Side-chain swaps in an antibody Fv modelled against a Streptomyces GATA-type domain-containing protein

The target was a GATA-type domain-containing protein from Streptomyces, or possibly one domain of it.

Target sequence: MADDPAAPDARPVQIPARIHAVGPGWRGLLERLHEQIRAAFRGYRLLDLKEKLSGLRVYVEGPPGSGDRLRSLIAPAEEEAERTCEFCGAPGRIRTRDNWPGGWRKTVCDTCHSNWSTRRIMIVCGVVRGRG

Starting Fv: VH: QVQLQQSGPRLVRPSQTLSLTCAISGDSVTNSDVYWSWIRQSPSRGLEWLGRTDYYLQVYNDYAVSVKSRITVNPDTSRNQFTLQLNSVTPEDTALYYCARLPEASYAFDIWGQGTLVTVSS VL: QSALTQPASVSGSPGQSITISCTGTSSDIGFFDYVSWYQQHPDKAPKVLLYEVSKRPSGVSSRFSGSKSGNTASLTISGLQAEDQADYHCSSRGRGRKVVFGGGTKLTVL

Backbone model:
């Protein structure tokens, strides 16, 4: 009754609506996470989705008492992201942009690290773009 | 200039709840760039990380596997402090308890409380 | 049952160099470069000596240096002084942003 499909503007914002807040390399793990959370809590609400200090951060709200279950679903996805290139999805690790003062950190594979460090690529609205 | 001041009882009976408080000055419990943490130390186990709170969403607190069924760490924004609650204590929980600050960028405990020796005995 | 293994004790004479090892699994210490070392004198809280494997906070002597290779981190104290007699603890970021500690090492200065 509260989840009437004929009133789509009342539906909560969920991971697919904001998946472009991070790089495309994390899209697959986020799509899997979305389906897992939706299977447990169909009407969950996304509070925030971002990259912080090279890590994926996913914040959601479910019904009262759902916190432990939600954490058990989200933590493995955030752990997977720690080993997944944010640009392309290949195995990666935390790296520093070599030619940037202040040492920006991102989880990247070797190829994307090279291109990112020389500023040949960046993430713009969830898409890898060339410099410029 | 950041300081952590601990308080709480030093003697707790078996099966009861151990509760400790860590008051923060020079920083905020709401600082999202740091984790507010509890660590204990005993001769048999050395330093043991117990857990932390992530203020942004308390539901995402992390605890050591050895205590996760019994522990809660909560921020208190009105008093700029955070607490440790450890339920159902036994004499094995006798230890020197520390609160500490962990900046996420360095992942090193740069500020420690003074320590509280808690004895669990009848 | 510490996640990281340290020698229980080491000793050295003033002026010597000593090294304390800290070994764990890939997931506990090998994958990330977030290793820290702490010095603890009797009846005092630990004090950070090194972070991110080898970085020194302001005010920490350059006699303290650190390294990591594979799953083993090392703290080296050069020019050993009587004041270095203390307990030394390693710590690392583990899986899921958790923290692990070594069992600690008692350094005796002869």
């Amino acid at each position: 009754m509260a989840d009437d499909p004929a009133a789509p503007d009342a539906r909560p914002v969920q991971i697919p609506a904001r998946i472009h807040a991070v790089g495309p390399g994390w899209r697959g793990l986020l799509e899997r996470l979305h389906e897992q959370i939706r299977a447990a809590f169909r009407g969950y609400r996304l509070l925030d989705l971002k990259e912080k200090l090279s890590g994926l951060r996913v914040y959601v709200e479910g019904p009262p008492g759902s916190g432990d279950r939600l954490r058990s679903l989200i933590a493995p996805a955030e752990e997977e992201a720690e080993r997944t290139c944010e640009f392309c999805g290949a195995p990666g690790r935390i790296r520093t942009r070599d030619n940037w003062p202040g040492g920006w950190r991102k989880t990247v594979c070797d190829t994307c690290h090279s291109n990112w460090s020389t500023r040949r690529i960046m993430i713009v609205c969830g898409v890898v773009r060339g410099r410029g | 200039q950041v300081q952590l001041q601990q308080s709480g009882p030093r003697l707790v009976r078996p099966s009861q709840t151990l509760s400790l408080t860590c008051a923060i000055s020079g920083d905020s419990v709401t600082n999202s760039d740091v984790y507010w943490s509890w660590i204990r130390q005993s001769p048999s186990r050395g330093l043991e990380w117990l857990g932390r709170t992530d203020y942004y969403l308390q539901v995402y607190n992390d605890y050591a596997v050895s205590v996760k069924s019994r522990i809660t760490v909560n921020p208190d924004t009105s008093r700029n402090q955070f607490t440790l609650q450890l339920n159902s204590v036994t004499p094995e929980d006798t230890a020197l308890y520390y609160c500490a600050r962990l900046p996420e960028a360095s992942y090193a405990f740069d500020i420690w409380g003074q320590g509280t020796l808690v004895t669990v005995s009848s | 049952q510490s996640a990281l293994t340290q020698p229980a004790s080491v000793s050295g004479s003033p002026g010597q160099s000593i090294t304390i090892s800290c070994t764990g699994t890939s997931s506990d210490i090998g994958f990330f470069d977030y290793v820290s070392w702490y010095q603890q004198h009797p009846d005092k809280a630990p004090k950070v000596l090194l972070y991110e494997v080898s970085k020194r906070p302001s005010g920490v002597s350059s006699r303290f240096s650190g390294s990591k290779s594979g799953n083993t981190a090392s703290l080296t104290i050069s020019g050993l002084q009587a004041e270095d007699q203390a307990d030394y603890h390693c710590s690392s970021r583990g899986r899921g942003r958790k923290v692990v500690f070594g069992g600690g090492t008692k350094l005796t200065v002869l």

The site on the target comprised strand residues (including D48, K50, K52, R57, Y59, R93 and R105), helical residues (R71, E78, E79, E82 and R83) and the loop residues L53 and G92. Below, binder residues carry the prefix VH or VL, and unprefixed residues belong to the target. Numbering is sequential along each chain.

All structures and effects on binding were computed predictions, and none was measured. Each mutant was made from, and compared with, the best design at that point, termed the reference.

1. VH Y56D+L57V was predicted to bind better than the starting Fv and became the reference. In CDR-H2, VH Y56 had hydrogen-bonded to D48 and lain against D48 and Y59. The aspartate instead formed salt bridges with K50 and K52, while touching and hydrogen-bonding to Y59. VH V57 kept the leucine's contact with L47 and also reached D48 and Y59. Nearby, VH Q58 settled against Y59 and replaced VH Y60 as hydrogen-bond partner of the V60 backbone. A carboxylate beside the lysines offered a plausible explanation, although the swaps were not separated.

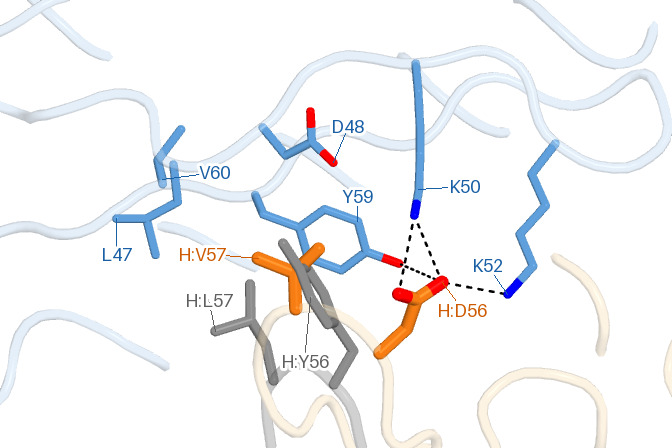
VH Y56D+L57V near target L47, D48, K50, K52 and Y59, with old side chains in gray, new ones in orange and target residues in blue. Only one of the repeated predictions is pictured each time, with dashes for its possible hydrogen bonds; the description keeps to bonds found in a majority of the models.

2. With VL R95F, the modelled interaction got stronger, and the swap was carried forward. The CDR-L3 arginine had touched E79 and formed a salt bridge with it, whereas the phenylalanine lay across E79, E82 and R83. Charged side chains have nonpolar stems, and covering these with a ring may have outweighed the lost ion pair in this background.

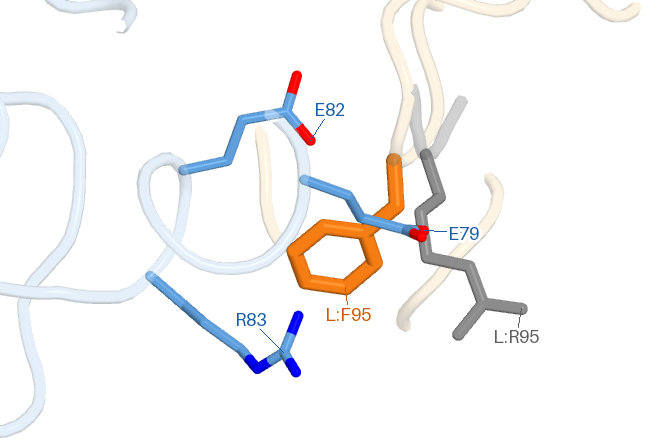
VL R95F beside target E79, E82 and R83.

3. VH A105K left predicted binding about the same and was not adopted. Both residues hydrogen-bonded to R105 through the CDR-H3 backbone, but the lysine lacked the alanine's contact with L53. A main-chain bond needs no particular side chain, which may explain the tolerance.

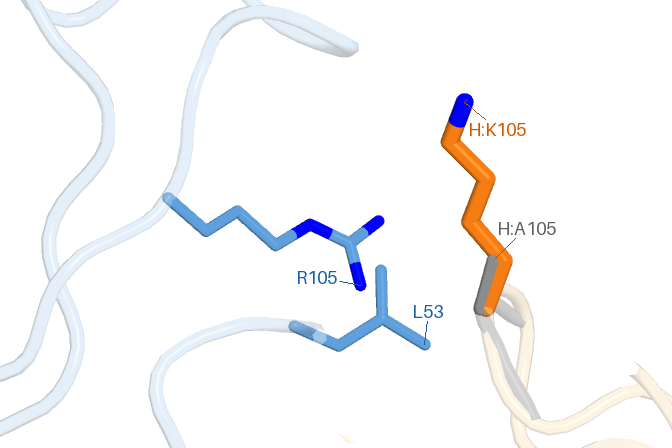
VH A105K with target L53 and R105.

4. VH S32Y + VL G96N weakened the modelled interaction, so the reference stood. VH Y32 retained the serine's backbone hydrogen bond to K52 and also leaned on that lysine. VL N96 kept the glycine's backbone bond to E82, touched A75 and E79, and hydrogen-bonded to E79. However, VL F95 lost contact with R83, VL R97 lost its backbone bond to E82, and VH Q58 no longer rested on Y59. These losses may have outweighed the gains, but the mutant did not show which swap was responsible.

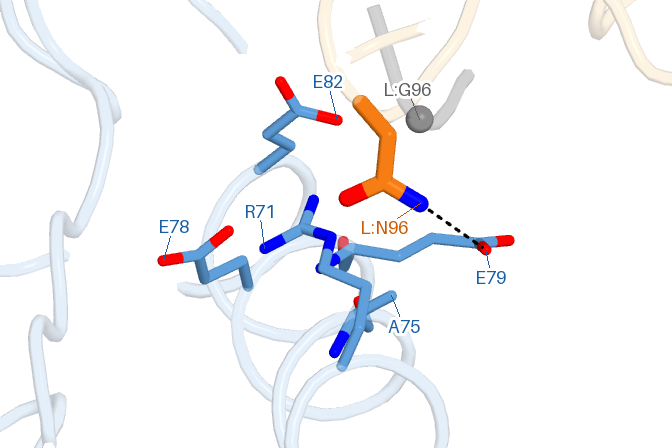
VL G96N among target A75, E78, E79 and E82.

5. VH Y60F + VL F31L was predicted to bind worse and was set aside. Without the tyrosine hydroxyl, VH F60 stayed against R71 but no longer hydrogen-bonded to it. In CDR-L1, VL F31 had rested on R83 and target R93, with a backbone hydrogen bond to the latter; the leucine only grazed E82 and R93. VL F32 and VL F95 both lost contact with E82, although VL D33 gained a salt bridge to target R93. A flat ring probably suited the arginines better than a branched chain, but the VH swap could also have contributed.

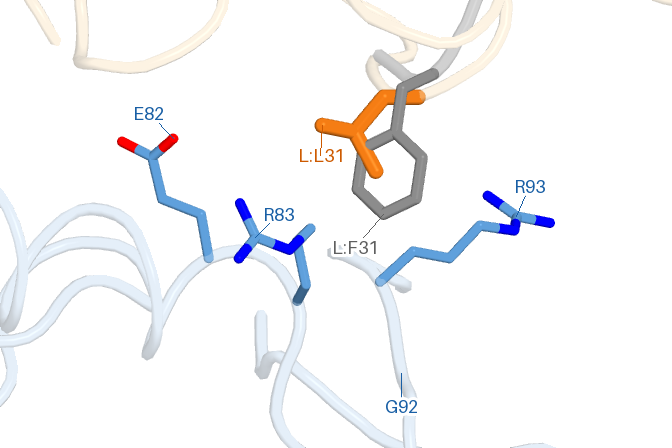
VL F31L near target E82, R83, G92 and R93.

6. For VH Y35W+E104Y, the modelled interaction became much weaker, and neither swap was kept. VH Y35 had brushed R57, and the tryptophan found no consistent partner. VH E104 had formed salt bridges with K52 and R57 while touching L53. The tyrosine contacted L53 and R57 and hydrogen-bonded to R57, but offered no negative charge. VL F95 and VL R97 also lost their contacts with E82. Removing an acid from this basic patch was a likely cause, though the bulky tryptophan might have disturbed neighbouring loops.

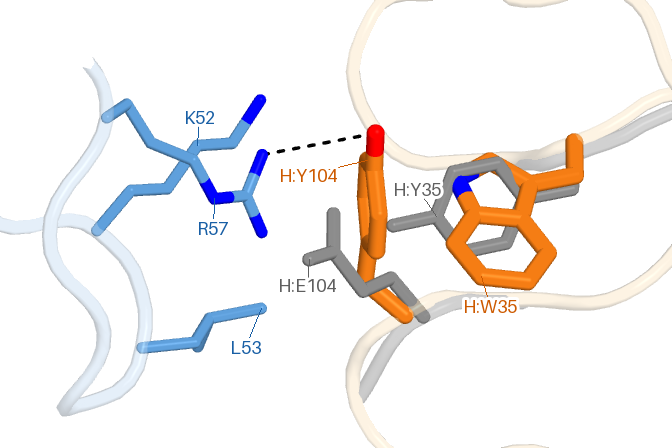
VH Y35W+E104Y with target K52, L53 and R57.

7. VL E52M+F95V+R97G was predicted to bind far worse and was discarded. In the reference, VL E52 paired with R105, and VL F95 covered E79, E82 and R83. VL R97, although near the like charges of R57 and R71, lay along R57, formed a salt bridge with E78 and bonded to E82 through its backbone. The mutant could not be placed reliably on the target, so its contacts were unknown. Removing complementary charges and a broad ring together presumably cost too much.

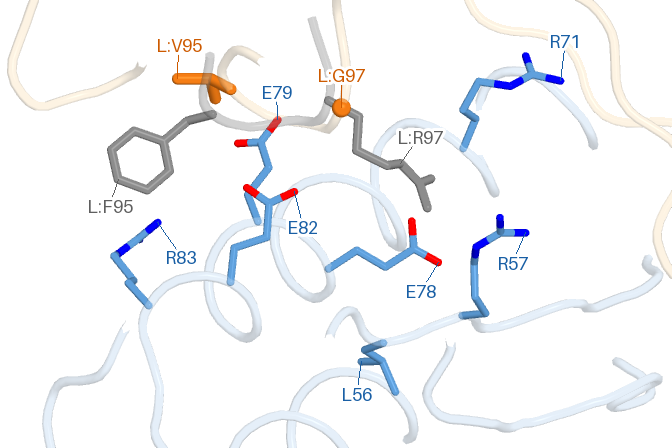
VL F95V+R97G shown with target R57, R71, E78, E79, E82 and R83.

8. VH S32Y alone made the modelled interaction weaker, and the serine was retained. Either residue hydrogen-bonded to K52 through its backbone, so the contacts did not explain the result. The swap may therefore have contributed to the decline in mutant 4, leaving the effect of VL G96N unresolved.

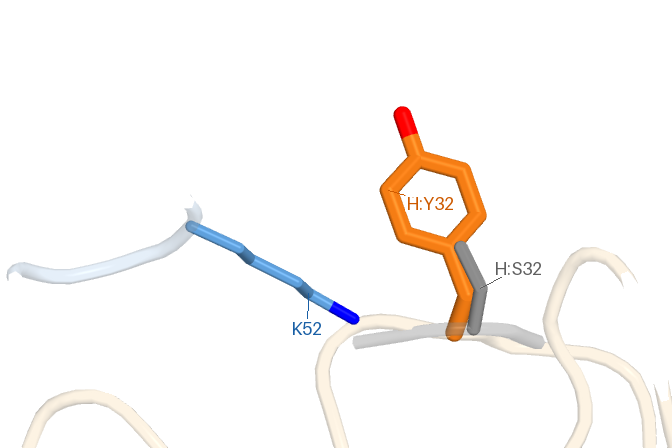
VH S32Y next to target K52.

9. Predicted binding worsened with VH V57Y, which was not carried forward. The tyrosine kept the valine's contacts with D48 and Y59 but not L47, and VH Q58 lost its hydrogen bond to the V60 backbone. The larger side chain may have shifted CDR-H2 against the strand.

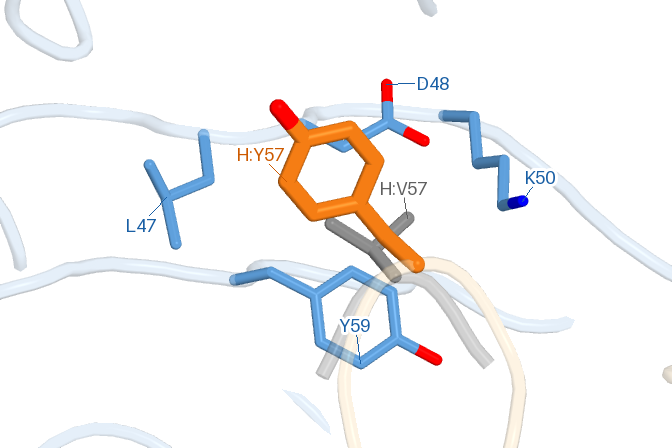
VH V57Y among target L47, D48, K50 and Y59.

10. VH Y60I+A105E + VL G94A strengthened the modelled interaction, and this mutant became the reference. VH I60 gave up the tyrosine's hydrogen bond to R71 but nestled against both R71 and Y59. VH E105 only skimmed L53 and R105, lacking the alanine's backbone bond to the latter. Neither glycine nor alanine at VL 94 engaged the target consistently, and VH V57 lost contact with L47. Wider nonpolar contact, an acid near R105 or a stiffer CDR-L3 could each have helped, but the contacts gave no clear explanation and no swap was isolated.

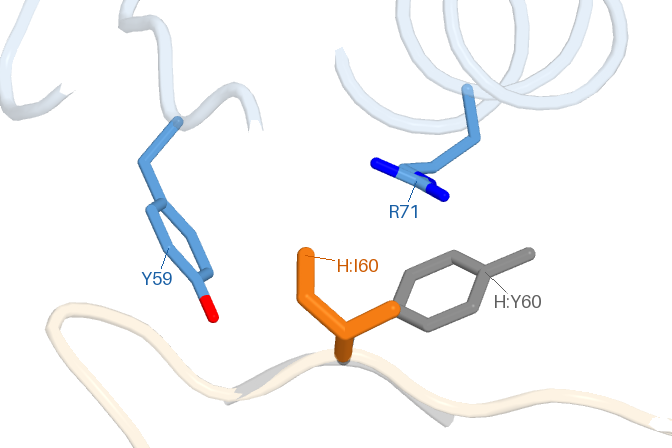
VH Y60I beside target Y59 and R71.

11. With VH Q58F + VL R93H, the Fv was predicted to bind much worse, and the reference was unchanged. VH Q58 had rested on Y59 and hydrogen-bonded to the V60 backbone, while VL R93 had formed a salt bridge with E82. No dependable arrangement emerged for the mutant complex. A phenylalanine side chain cannot replace an amide's hydrogen bond, and histidine is shorter than arginine and mostly neutral, so either swap could have been harmful.

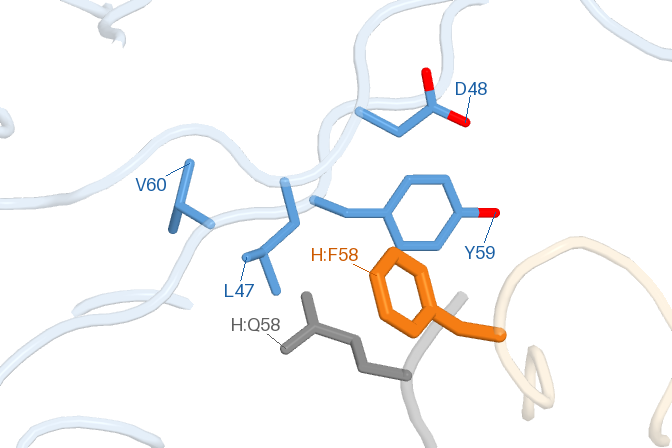
VH Q58F shown with target L47, D48, Y59 and V60.

12. VL Y34F made no appreciable difference to the modelled interaction and was not kept. The tyrosine's hydrogen bond to R105 gave way to ring contact with the same arginine, and VH E105 closed in on L53. The hydroxyl thus appeared dispensable when the ring remained.

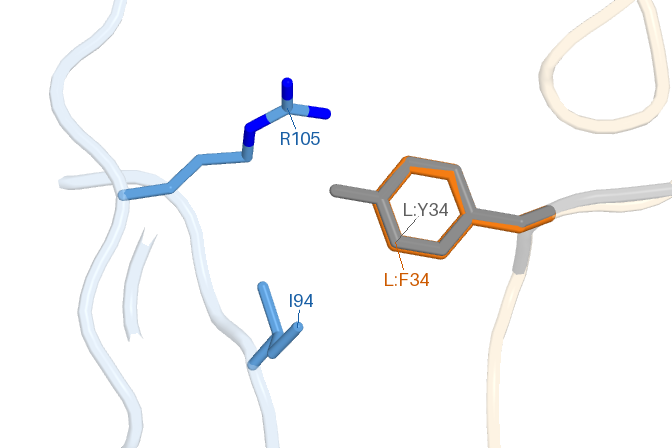
VL Y34F near target I94 and R105.

13. VH V57L + VL R93A+F95R gave a far weaker modelled interaction and was dropped. In the reference, VH V57 touched D48 and Y59, VL R93 paired with E82, and VL F95 spanned E79, E82 and R83. The mutant's position was too uncertain for contacts to be assigned. As in mutant 11, a large decline accompanied replacement of VL R93, which suggested a role for this arginine without isolating it.

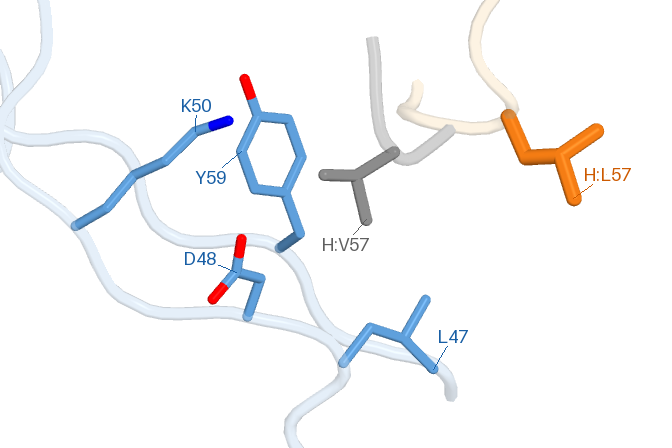
VH V57L, laid onto the reference pose, with target L47, D48, K50 and Y59.

14. VL F95R alone was predicted to bind about as well as the reference, which was retained. In place of the ring's contacts, the arginine formed salt bridges with E79 and E82 and hydrogen-bonded to the E79 backbone, while approaching the like charge of R83. VH E105 gained contact with L53, and VL F31 with E82. Conversely, VL R93 lost its salt bridge to E82, and VL R97 lost both its packing against R57 and its salt bridge to E78. These changes may have cancelled, and the advantage of phenylalanine in mutant 2 apparently depended on the surrounding sequence. This reversal by itself did not account for mutant 13.

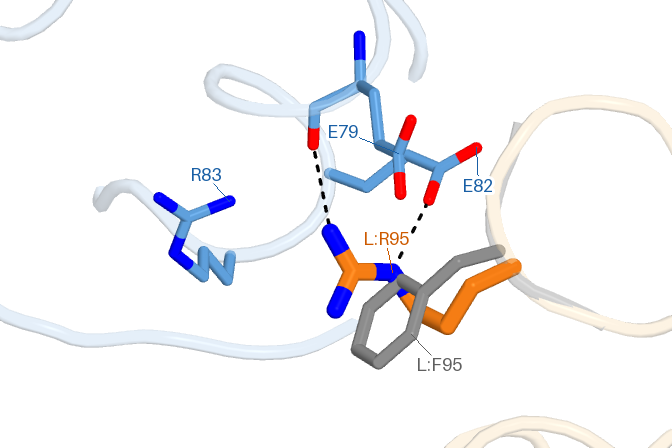
VL F95R beside target E79, E82 and R83.

The best design overall was mutant 10, which carried VH Y56D+L57V+Y60I+A105E and VL G94A+R95F. It was predicted to bind far better than the starting Fv, and its interface was modelled with confidence.

Final Fv: VH: QVQLQQSGPRLVRPSQTLSLTCAISGDSVTNSDVYWSWIRQSPSRGLEWLGRTDYDVQVINDYAVSVKSRITVNPDTSRNQFTLQLNSVTPEDTALYYCARLPEESYAFDIWGQGTLVTVSS VL: QSALTQPASVSGSPGQSITISCTGTSSDIGFFDYVSWYQQHPDKAPKVLLYEVSKRPSGVSSRFSGSKSGNTASLTISGLQAEDQADYHCSSRAFGRKVVFGGGTKLTVL

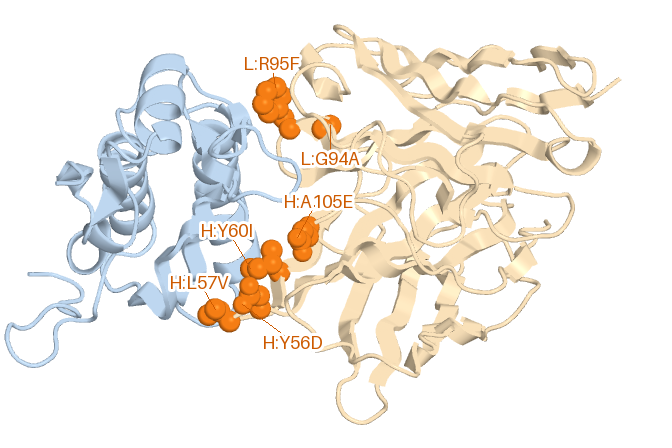
The final complex, with the target in pale blue, the binder in pale orange and side chains that differ from the start as orange spheres.

On the VH side, the predictions favored acids at VH 56 and VH 104 facing the basic patch of K50, K52 and R57. Around Y59, they favored compact aliphatic residues at VH 57 and VH 60, with a glutamine at VH 58 reaching the V60 backbone. On the VL side, the preferred design had aromatics at VL 31 and VL 32 against E82, R83, R93 and I94, arginines at VL 93 and VL 97 facing E82 and E78, and an acid at VL 52 facing R105. Most of these preferences were inferred from combined swaps, and that at VL 32 from contacts alone. VL 95 accepted phenylalanine or, in the final background, arginine; VL 34 accepted tyrosine or phenylalanine; and VH 105 appeared permissive. The predictions argued against tyrosine at VH 32 or VH 57, and most strongly against combinations that removed the charge-paired side chains at VH 104, VL 52, VL 93 or VL 97.